A tyrosine on one of the target's helices was the landmark of this site, lying against two helices of the starting binder. The target was a beta/gamma crystallin from Methylovirgula, possibly a single domain of it, and the binder was a 94-residue minibinder. Every structure here, like every gain, loss or tie in binding, was a computed estimate rather than a measurement.

Target sequence: MRHWRMALAAALILQTAAAPAAGLLDRSANRLPDIVEQDNGGNLLSRIEFVEHHRNDYIYRLPVECFSSCTLLLGISGACVPQGAVLYFHGATIDGKLAPASLNNYAASYYPPNIRRWVAAHHALQRTSFTRMTWQQAAAIGVKVCP

Starting binder: KKKDEDEDEDEDDEDDLKLDFDDPEDLEELDKFLAKVIRAAKKASKKDSNKSEAELFLESLKTFDEDGSDAPIKRLRKLFEKNLFSFPGLPIDQ

Here is the predicted structure of the unmutated complex.
């Protein structure tokens, strides 16, 4: 007859707050047991925010095929590229057109200096077409290769 | 028939959301606006360690003045308020 109070206590487990964070971390964490095969990039500002929150991670494995805003993960201090990885750079776009230079310069400010020099030398952020960097090319300019 | 092109007078918000990057003046105004917003976000992030520059950039974009002299900026702001700010490259899985 007084069992109703126990049901209320069980309903207060507060699990709701944890689930959304776990989903985001699961997708962006690049966990060592799960290798991310492909990341198509996406919203530039969301990716920059992710990089800012993870900037000091000791190790961060990039996806094997890393497109567009995915390449901003190189700004994480512990970033490494897997063997066989390919990174695909292009300038940010709005409505299918190249974004103004200030936005692309802002995005580029999140790359480490070696990547900034490379993308500038290849004009990679000044076009909407891809500029490819293989994992060997990345290693040659000082990007860590994942163990 | 000599038609009426009046059907284009139904200017809905979609015309306000389309940016004309082929017009150099519109592109220059947008570039100046983005530079201002980015600068404001960088200043704010130095004072507020609880928010990222990207979060502060979005907040600054929402709170910037939308007087009529900044028509391209007004369109960009509507994009942020209605939809995610999209940067197409590869197709994002729907």
């Amino acid at each position: 007859m007084r069992h109703w109070r126990m049901a209320l206590a069980a309903a207060l487990i507060l699990q709701t707050a944890a689930a959304p964070a776990a989903g985001l971390l699961d997708r962006s964490a690049n966990r060592l047991p799960d290798i991310v095969e492909q990341d198509n990039g996406g919203n530039l500002l969301s990716r920059i925010e992710f990089v800012e929150h993870h900037r000091n991670d000791y190790i961060y494995r990039l996806p094997v095929e890393c497109f567009s805003s995915c390449t901003l993960l190189l700004g994480i201090s512990g970033a490494c590229v897997p063997q066989g990885a390919v990174l695909y750079f292009h300038g940010a776009t709005i409505d299918g057109k190249l974004a103004p230079a200030s936005l692309n310069n802002y995005a580029a400010s999140y790359y480490p200096p070696n990547i900034r020099r490379w993308v500038a030398a290849h004009h990679a952020l000044q076009r909407t077409s891809f500029t490819r960097m293989t994992w060997q090319q990345a290693a040659a300019i000082g990007v860590k290769v994942c163990p | 028939k000599k038609k009426d092109e009046d059907e284009d007078e139904d200017e809905d918000d979609e015309d306000d959301l389309k940016l004309d990057f082929d017009d150099p003046e519109d592109l220059e105004e947008l570039d100046k606006f983005l530079a201002k917003v980015i600068r404001a976000a960088k200043k704010a992030s130095k004072k507020d360690s609880n928010k990222s520059e990207a979060e502060l950039f979005l907040e600054s974009l929402k709170t910037f003045d939308e007087d009529g002299s900044d028509a391209p900026i007004k369109r960009l702001r509507k994009l942020f308020e209605k939809n995610l700010f999209s940067f197409p490259g590869l197709p994002i899985d729907q």

That tyrosine was the target's Tyr106. The binder's helices also met the target's Leu45, Glu49, Glu52 and Pro100, while a loop near its C-terminus ran past the target's Asn40 to Leu44 and Ala92 to Ile94. Each round changed the current lead, initially the starting binder, and was compared with it. Below, substituted residues always belong to the binder, and the partners they touch belong to the target.

The first round changed Arg77 to Leu and Pro88 to Ser. Arg77, in helix 4, had no lasting contact, and Pro88, in the C-terminal loop, rested on Thr93. Predicted binding was about the same, so neither substitution was kept. Leu77 also stayed clear of the target, while the backbone of Ser88 hydrogen-bonded to Thr93, perhaps an even trade for the lost packing.

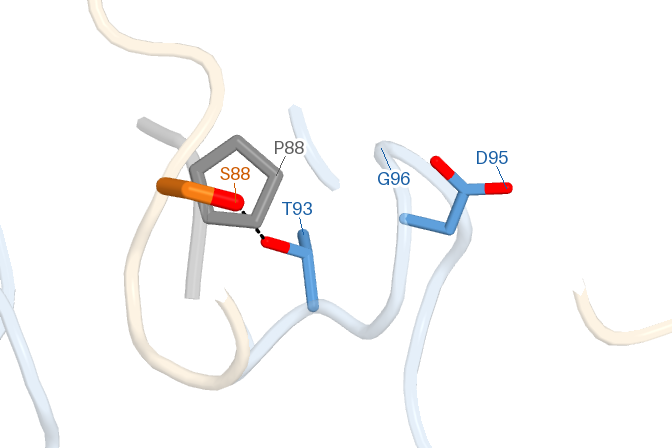
Pro88 to Ser near the target's Thr93 and Asp95, with the old side chain gray, the new one orange and target residues blue. These views use one predicted model apiece and draw its polar contacts as dashes; the text goes by what most predictions agree on, which may be fewer bonds.

Round 2 combined Lys42 to Ala with Phe85 to Leu. Lys42, in helix 2, lay against Tyr106, and the loop residue Phe85 packed on Leu45, Ile94 and Leu103, its backbone bonded to Asn43. Predicted affinity fell, and the pair was dropped. The variant could not be placed reliably on the target. Both side chains had shrunk, so lost packing at either site may have been responsible.

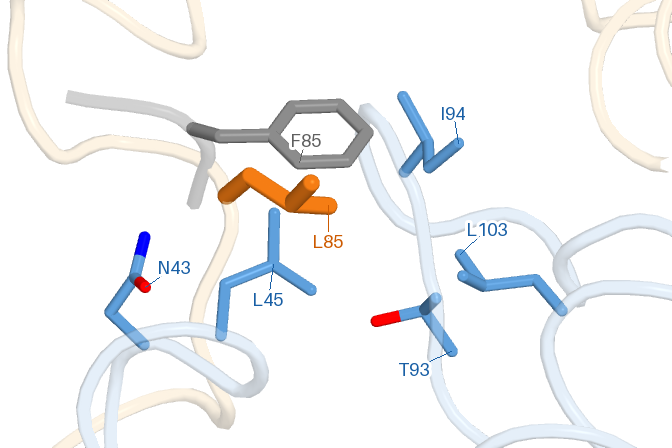
Phe85 to Leu, overlaid on the earlier pose beside the target's Leu45, Ile94 and Leu103.

Round 3 changed the same Phe85 to Val, along with Phe87 to Met. Phe87 had rested on Leu44 and Ala92. Predicted binding was stronger, and this became the current lead. Val85 kept the Ile94 contact and made a backbone hydrogen bond with Leu44. Met87 added packing on Ser68, Ser69 and His90 and paired its backbone with Gly42 and Ser69, while the binder's Gly89 paired with Asn40. Replacing the bulky rings probably let the loop settle closer, though the credit could not be divided.

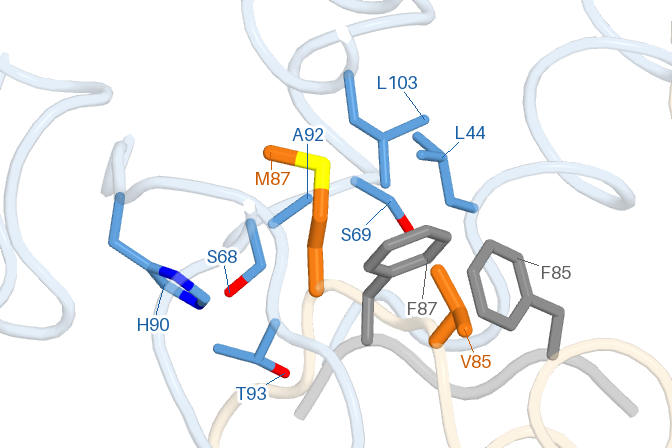
Phe85 to Val and Phe87 to Met among the target's Leu44, Ser68, Ser69, His90 and Ala92.

In round 4 the substitutions were Glu53 to Asp and Leu84 to Gln. Glu53, in helix 3, hydrogen-bonded to Tyr106 and Tyr110 and sat near Glu52, while Leu84 paired its backbone with Asp95. Predicted affinity fell sharply, and both were discarded. No dependable pose emerged. The shorter aspartate may have failed to reach the tyrosine hydroxyls, but Gln84 could also have contributed.

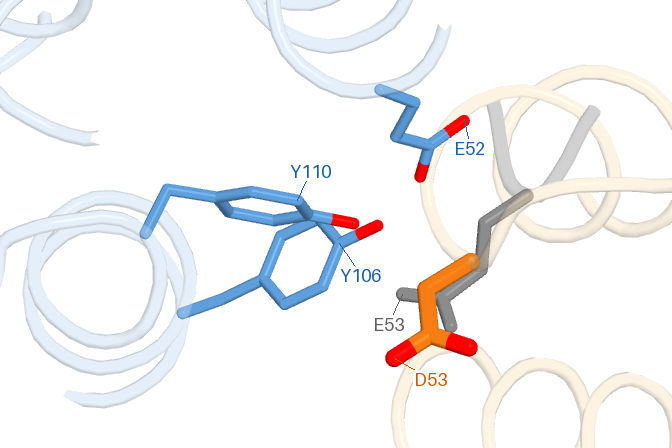
Glu53 to Asp, overlaid on the earlier pose with the target's Glu52, Tyr106 and Tyr110.

Round 5 took Lys74 to Arg and Leu84 to Arg. Lys74, in helix 4, had no regular partner, and Leu84 met Asp95 only through its backbone. The pair was predicted to strengthen binding and was carried forward. The binder shifted, and Arg84 added a salt bridge to Asp95 while keeping the backbone bond. That charge pairing was the likelier cause, since Arg74 still found no partner.

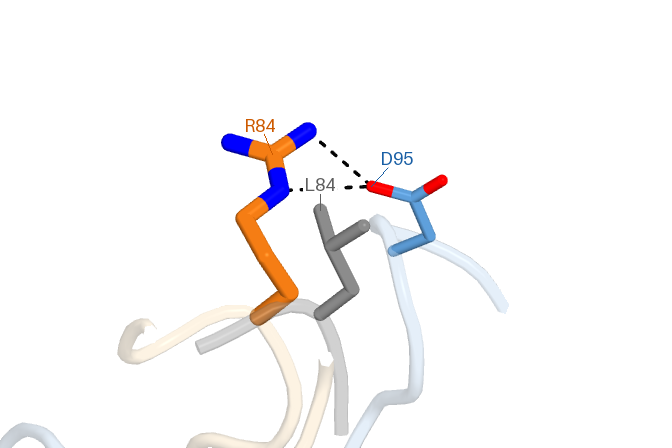
Leu84 to Arg beside the target's Asp95.

Round 6 paired Asp12 to Glu with Leu79 to Phe. Asp12, in helix 1, made no consistent contact, and Leu79, in helix 4, just grazed Ile94 and Asp95. Predicted binding was far weaker, and the current lead stood. The variant's position was uncertain, though a rigid ring might have crowded a spot that accommodated leucine.

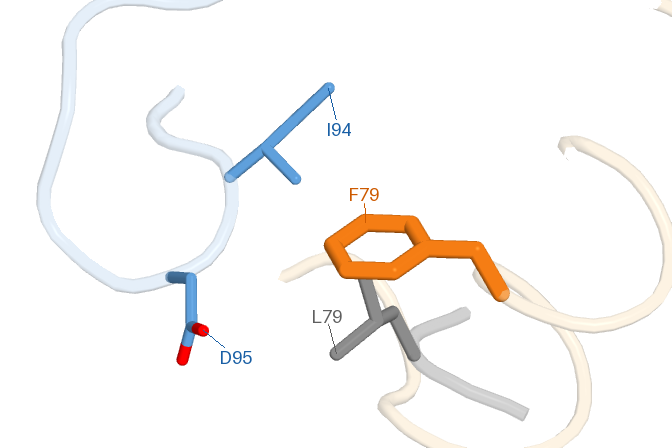
Leu79 to Phe, overlaid on the earlier pose near the target's Ile94 and Asp95.

Lys42 to Arg and Ser86 to Arg made up round 7. Lys42 lay on Tyr106, and Ser86, in the loop, touched the target's Gly42 and bonded through its backbone to Thr93. Predicted affinity rose, and both were kept. In a shifted pose, Arg42 stayed on Tyr106 and added a hydrogen bond to Ser109, while Arg86 reproduced the serine's contacts. Arginine's long, flat-ended side chain suits lying on a ring while reaching a hydroxyl, a plausible but unisolated source of the gain.

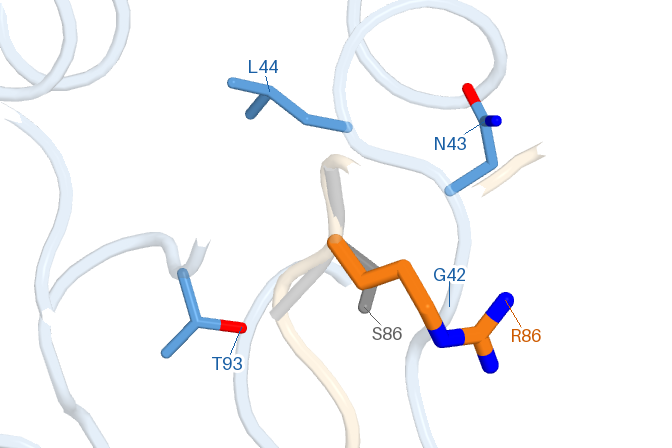
Ser86 to Arg next to the target's Gly42 and Thr93.

Round 8 made one substitution, Glu55 to Lys, where helix 3 held a negative charge close to Glu49. Predicted binding was essentially unchanged, and the glutamate stayed. Lys55 did form a salt bridge with Glu49, but the binder's Leu90 lost its contact with Phe67. Exposed salt bridges compete with water and often yield little, which may explain the tie.

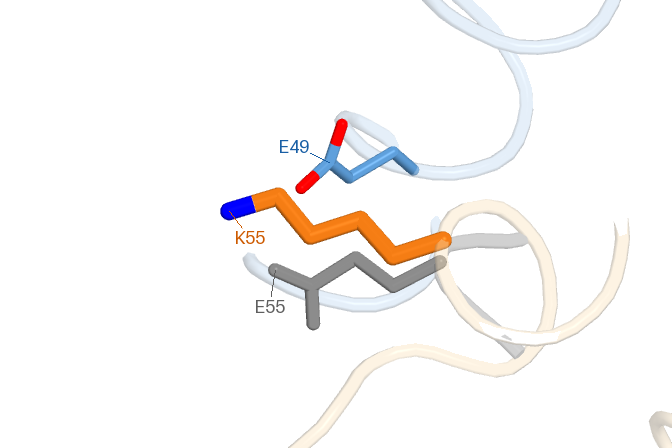
Glu55 to Lys beside the target's Glu49.

Round 9 changed Gly89 to Pro, at the loop position whose backbone paired with Asn40. This was predicted to impair binding severely and was not adopted. Pro89 held no stable contact, and packing on Ser102 and Tyr106 was reduced elsewhere. Proline lacks an amide hydrogen and cannot adopt many of glycine's conformations, so it probably disrupted the loop's fit.

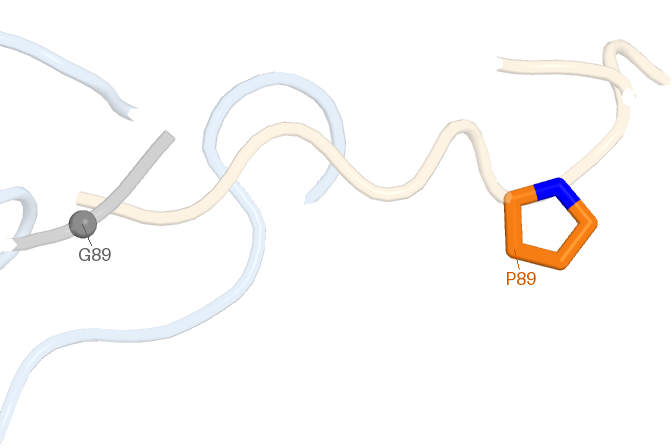
Gly89 to Pro, with no target residue near enough to be drawn.

In round 10, Leu30 to Val altered a helix 2 residue that packed on Pro100. Predicted binding was stronger, making this the current lead. Val30 only brushed Pro100, but the binder's Ser52 gained a hydrogen bond and packing with Glu49, and its Leu76 reached Ile94. The local contact did not explain the gain; the smaller side chain may have let the helices reseat.

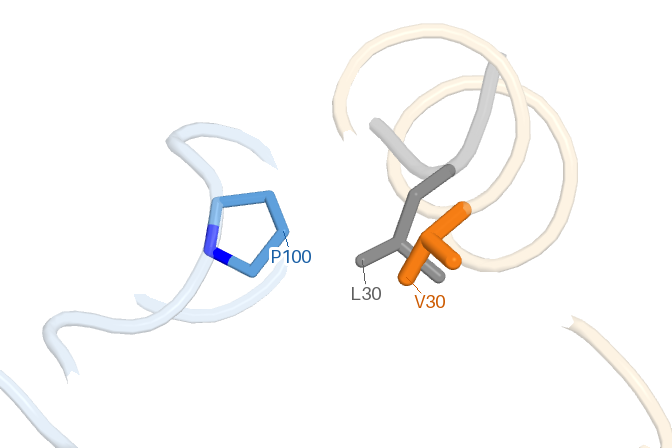
Leu30 to Val near the target's Pro100.

Round 11 joined Leu61 to Val with Gly89 to Pro. Leu61, in helix 3, had no steady partner, and Gly89 bonded to Asn40. Predicted affinity dropped steeply, and the variant was set aside. Neither new residue engaged the target, and the binder moved, with Arg42 leaving Tyr106 and Ser52 leaving Glu49. Given round 9, the proline alone could have accounted for this.

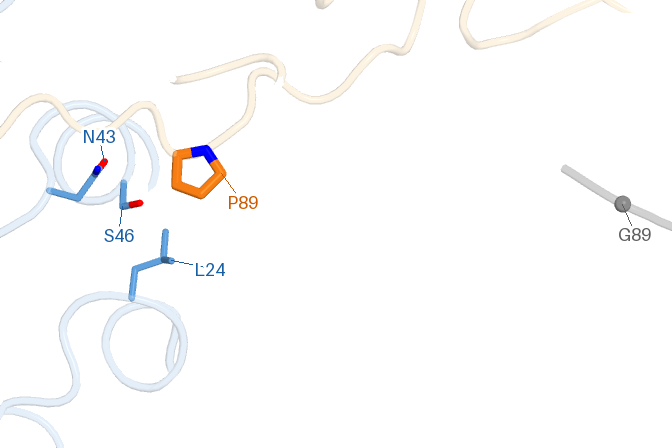
Gly89 to Pro near the target's Leu24, Asn43 and Ser46.

Round 12 combined Phe57 to Val with Gly89 to Pro. Besides the glycine's bond to Asn40, this involved a helix 3 ring lying across Leu45, Leu103 and Tyr106. The pair was predicted to weaken binding greatly and was not kept. The pose moved, Val57 lost the ring's contacts, and Pro89 merely skimmed Asn43 and Ser46. Valine was probably too short to span the patch, but the proline obscured its cost.

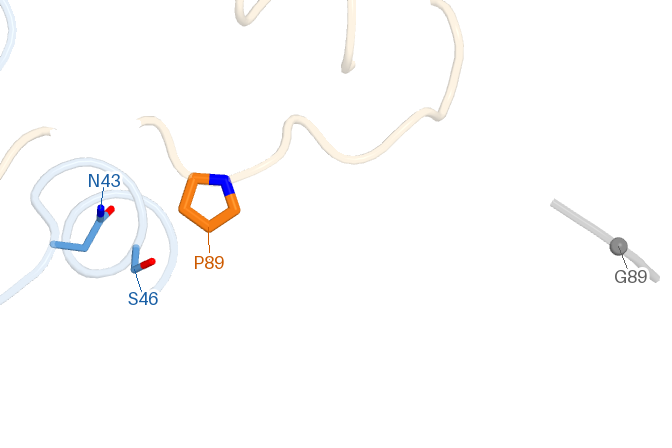
Gly89 to Pro beside the target's Asn43 and Ser46.

Round 13 tried Lys43 to Ala and Pro88 to Ser. Lys43, in helix 2, had no persistent contact, while Pro88 now packed on His90, with backbone bonds to Ser68 and His90. Predicted affinity held level, and the current lead was retained. Ala43 gained no partner. Ser88 preserved the backbone bonds and exchanged the packing for a hydrogen bond to Asn40, again suggesting that either residue could serve.

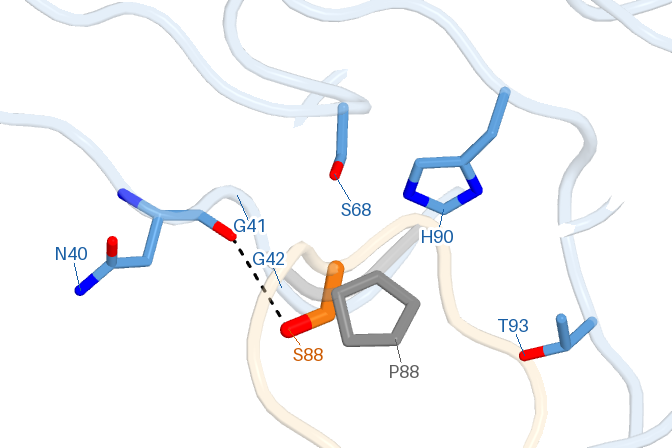
Pro88 to Ser among the target's Asn40, Ser68 and His90.

For round 14, Phe80 to Leu accompanied Arg86 to Tyr. Phe80, in helix 4, packed on Leu45, and Arg86 touched Gly42 and bonded to Thr93. Predicted binding was much weaker, so neither was retained. Leu80 left Leu45 and only grazed Ile94, while Tyr86 kept the backbone bonds but lost Gly42. Either loss of packing could have loosened the interface.

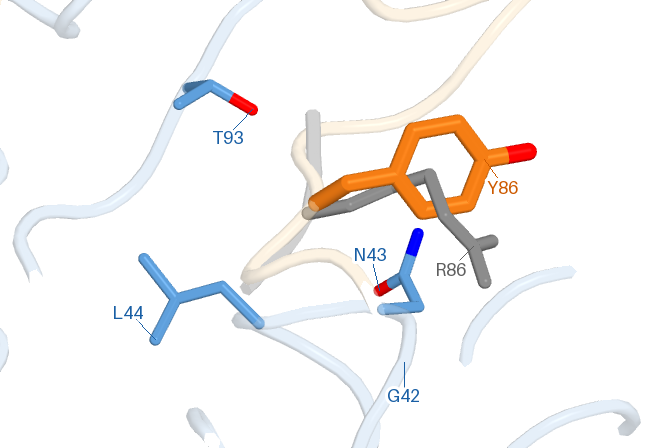
Arg86 to Tyr near the target's Gly42, Asn43 and Thr93.

Round 15 changed Met87 to Arg and Leu90 to Val. Met87 nestled among Leu44, Ser68, Ser69, His90 and Ala92, and Leu90, further along the loop, rested on Phe67. Predicted affinity fell a long way, and both were dropped. Arg87 lost Leu44, Ala92 and the backbone bonds, and Val90 made only glancing contacts. A charged group probably suited this partly nonpolar pocket poorly, though the shortened residue 90 may have shared the blame.

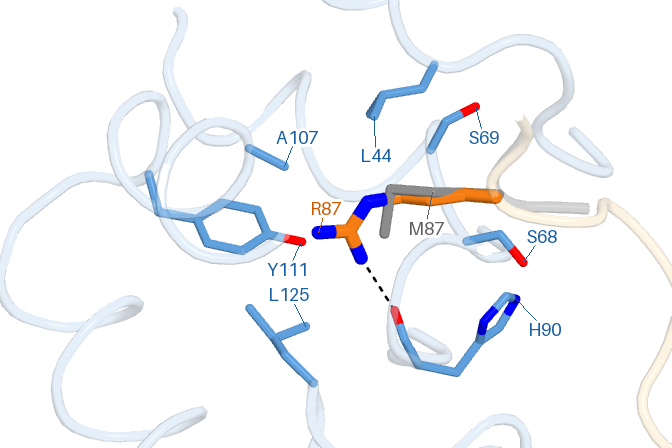
Met87 to Arg with the target's Leu44, Ser68, Ser69 and His90.

Round 16 made Phe80 to Tyr, at the Leu45 contact, and Arg86 to Ala, beside Gly42 and Thr93. Together they were predicted to impair binding heavily, and the current lead remained. Tyr80 still packed on Leu45, and Ala86 kept the Thr93 bonds but lost Gly42, as Tyr86 had. That loss, or a hydroxyl in nonpolar surroundings, may have been the cause.

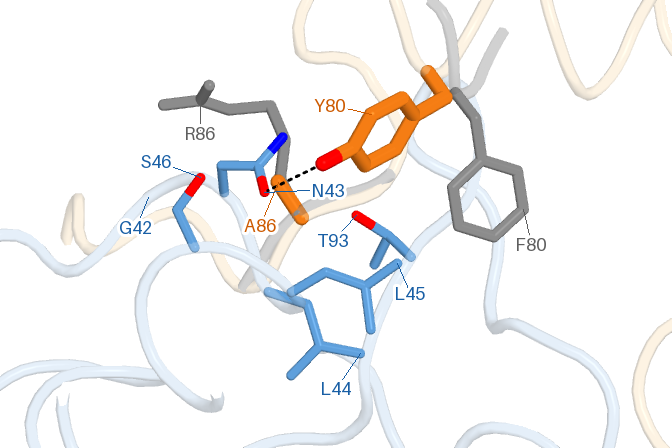
Phe80 to Tyr and Arg86 to Ala near the target's Gly42, Leu45 and Thr93.

In round 17, Ile38 to Thr came with Asn83 to Asp. Ile38, in helix 2, packed on Ser102 and Tyr106, and the loop residue Asn83 hydrogen-bonded to Asn43. Predicted binding was far weaker, and neither was adopted. Asp83 kept its bond, but Thr38 lost Ser102 and the binder's Arg42 slipped off Tyr106. Smaller, polar threonine may have covered this surface poorly, although the new charge was not tested alone.

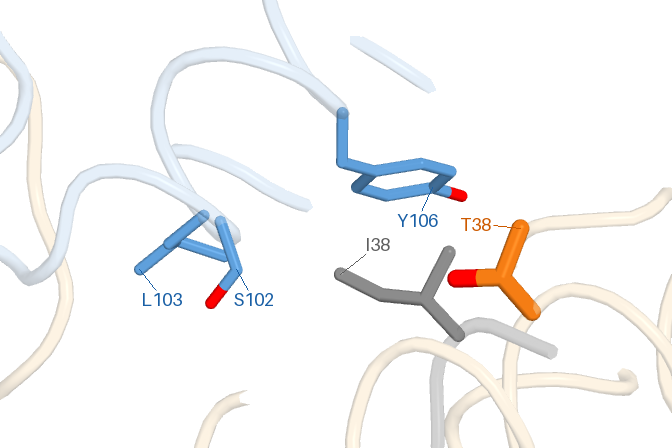
Ile38 to Thr beside the target's Ser102, Leu103 and Tyr106.

Round 18 changed Phe21 to Arg and Arg42 to Met. Phe21, in a loop, packed on Ile94 and Lys97, and Arg42 engaged Tyr106 and Ser109. Predicted affinity fell markedly, and the pair was discarded. No trustworthy pose was obtained. Arginine near Lys97 could have been repelled, and methionine was unlikely to replace the bond to Ser109.

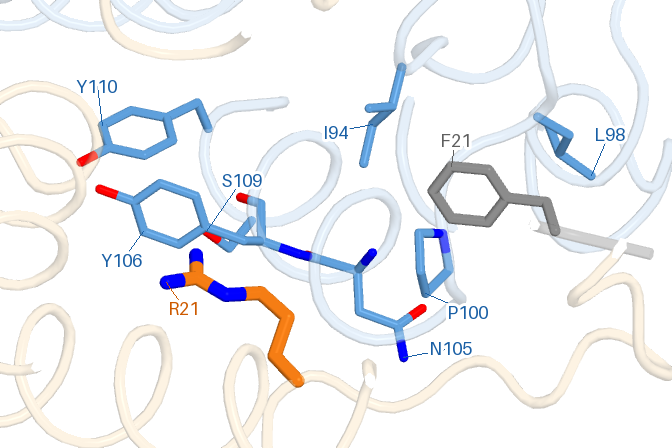
Phe21 to Arg, overlaid on the earlier pose with the target's Ile94, Leu98 and Pro100.

The best design overall came from round 10 and carried Leu30 to Val, Lys42 to Arg, Lys74 to Arg, Leu84 to Arg, Phe85 to Val, Ser86 to Arg and Phe87 to Met. Its predicted binding was far stronger than the starting binder's, with a confidently modelled interface.

Final binder: KKKDEDEDEDEDDEDDLKLDFDDPEDLEEVDKFLAKVIRAARKASKKDSNKSEAELFLESLKTFDEDGSDAPIRRLRKLFEKNRVRMPGLPIDQ

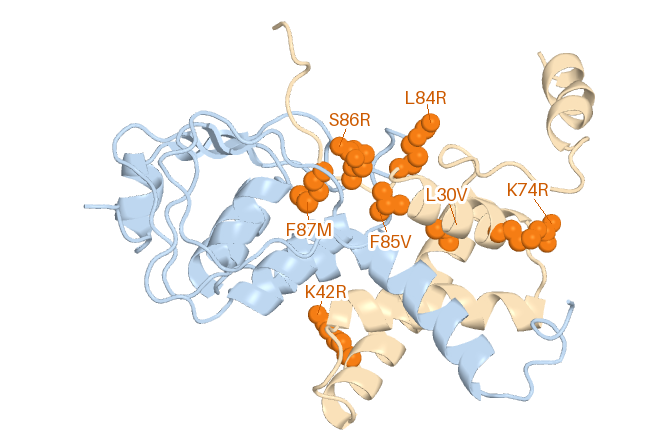
The final complex, with the target pale blue, the binder pale orange and side chains that differ from the start as orange spheres.

The predictions favored a binder loop bonded through its backbone to the target's Asn40, Gly42, Leu44, Ser69, Thr93 and Asp95. In that loop they favored Arg84 opposite Asp95, a compact Val85 on Ile94, Arg86 against Gly42, a flexible, uncharged Met87 in the pocket by His90, and Gly89, with proline or serine tolerated at 88. On the helices, they favored Phe57 and Phe80 over the target's Leu45, the smaller Val30 near Pro100, and Ile38, Arg42 and Glu53 around Tyr106, the latter two reaching Ser109 and Tyr110.

The clearest thing to avoid was proline at binder position 89. Paired substitutions also argued, less directly, against a charge at 87, arginine at 21, a ring at 79, replacing Phe80 and shortening the side chains around the target's Tyr106. A salt bridge to the target's Glu49 brought no predicted benefit.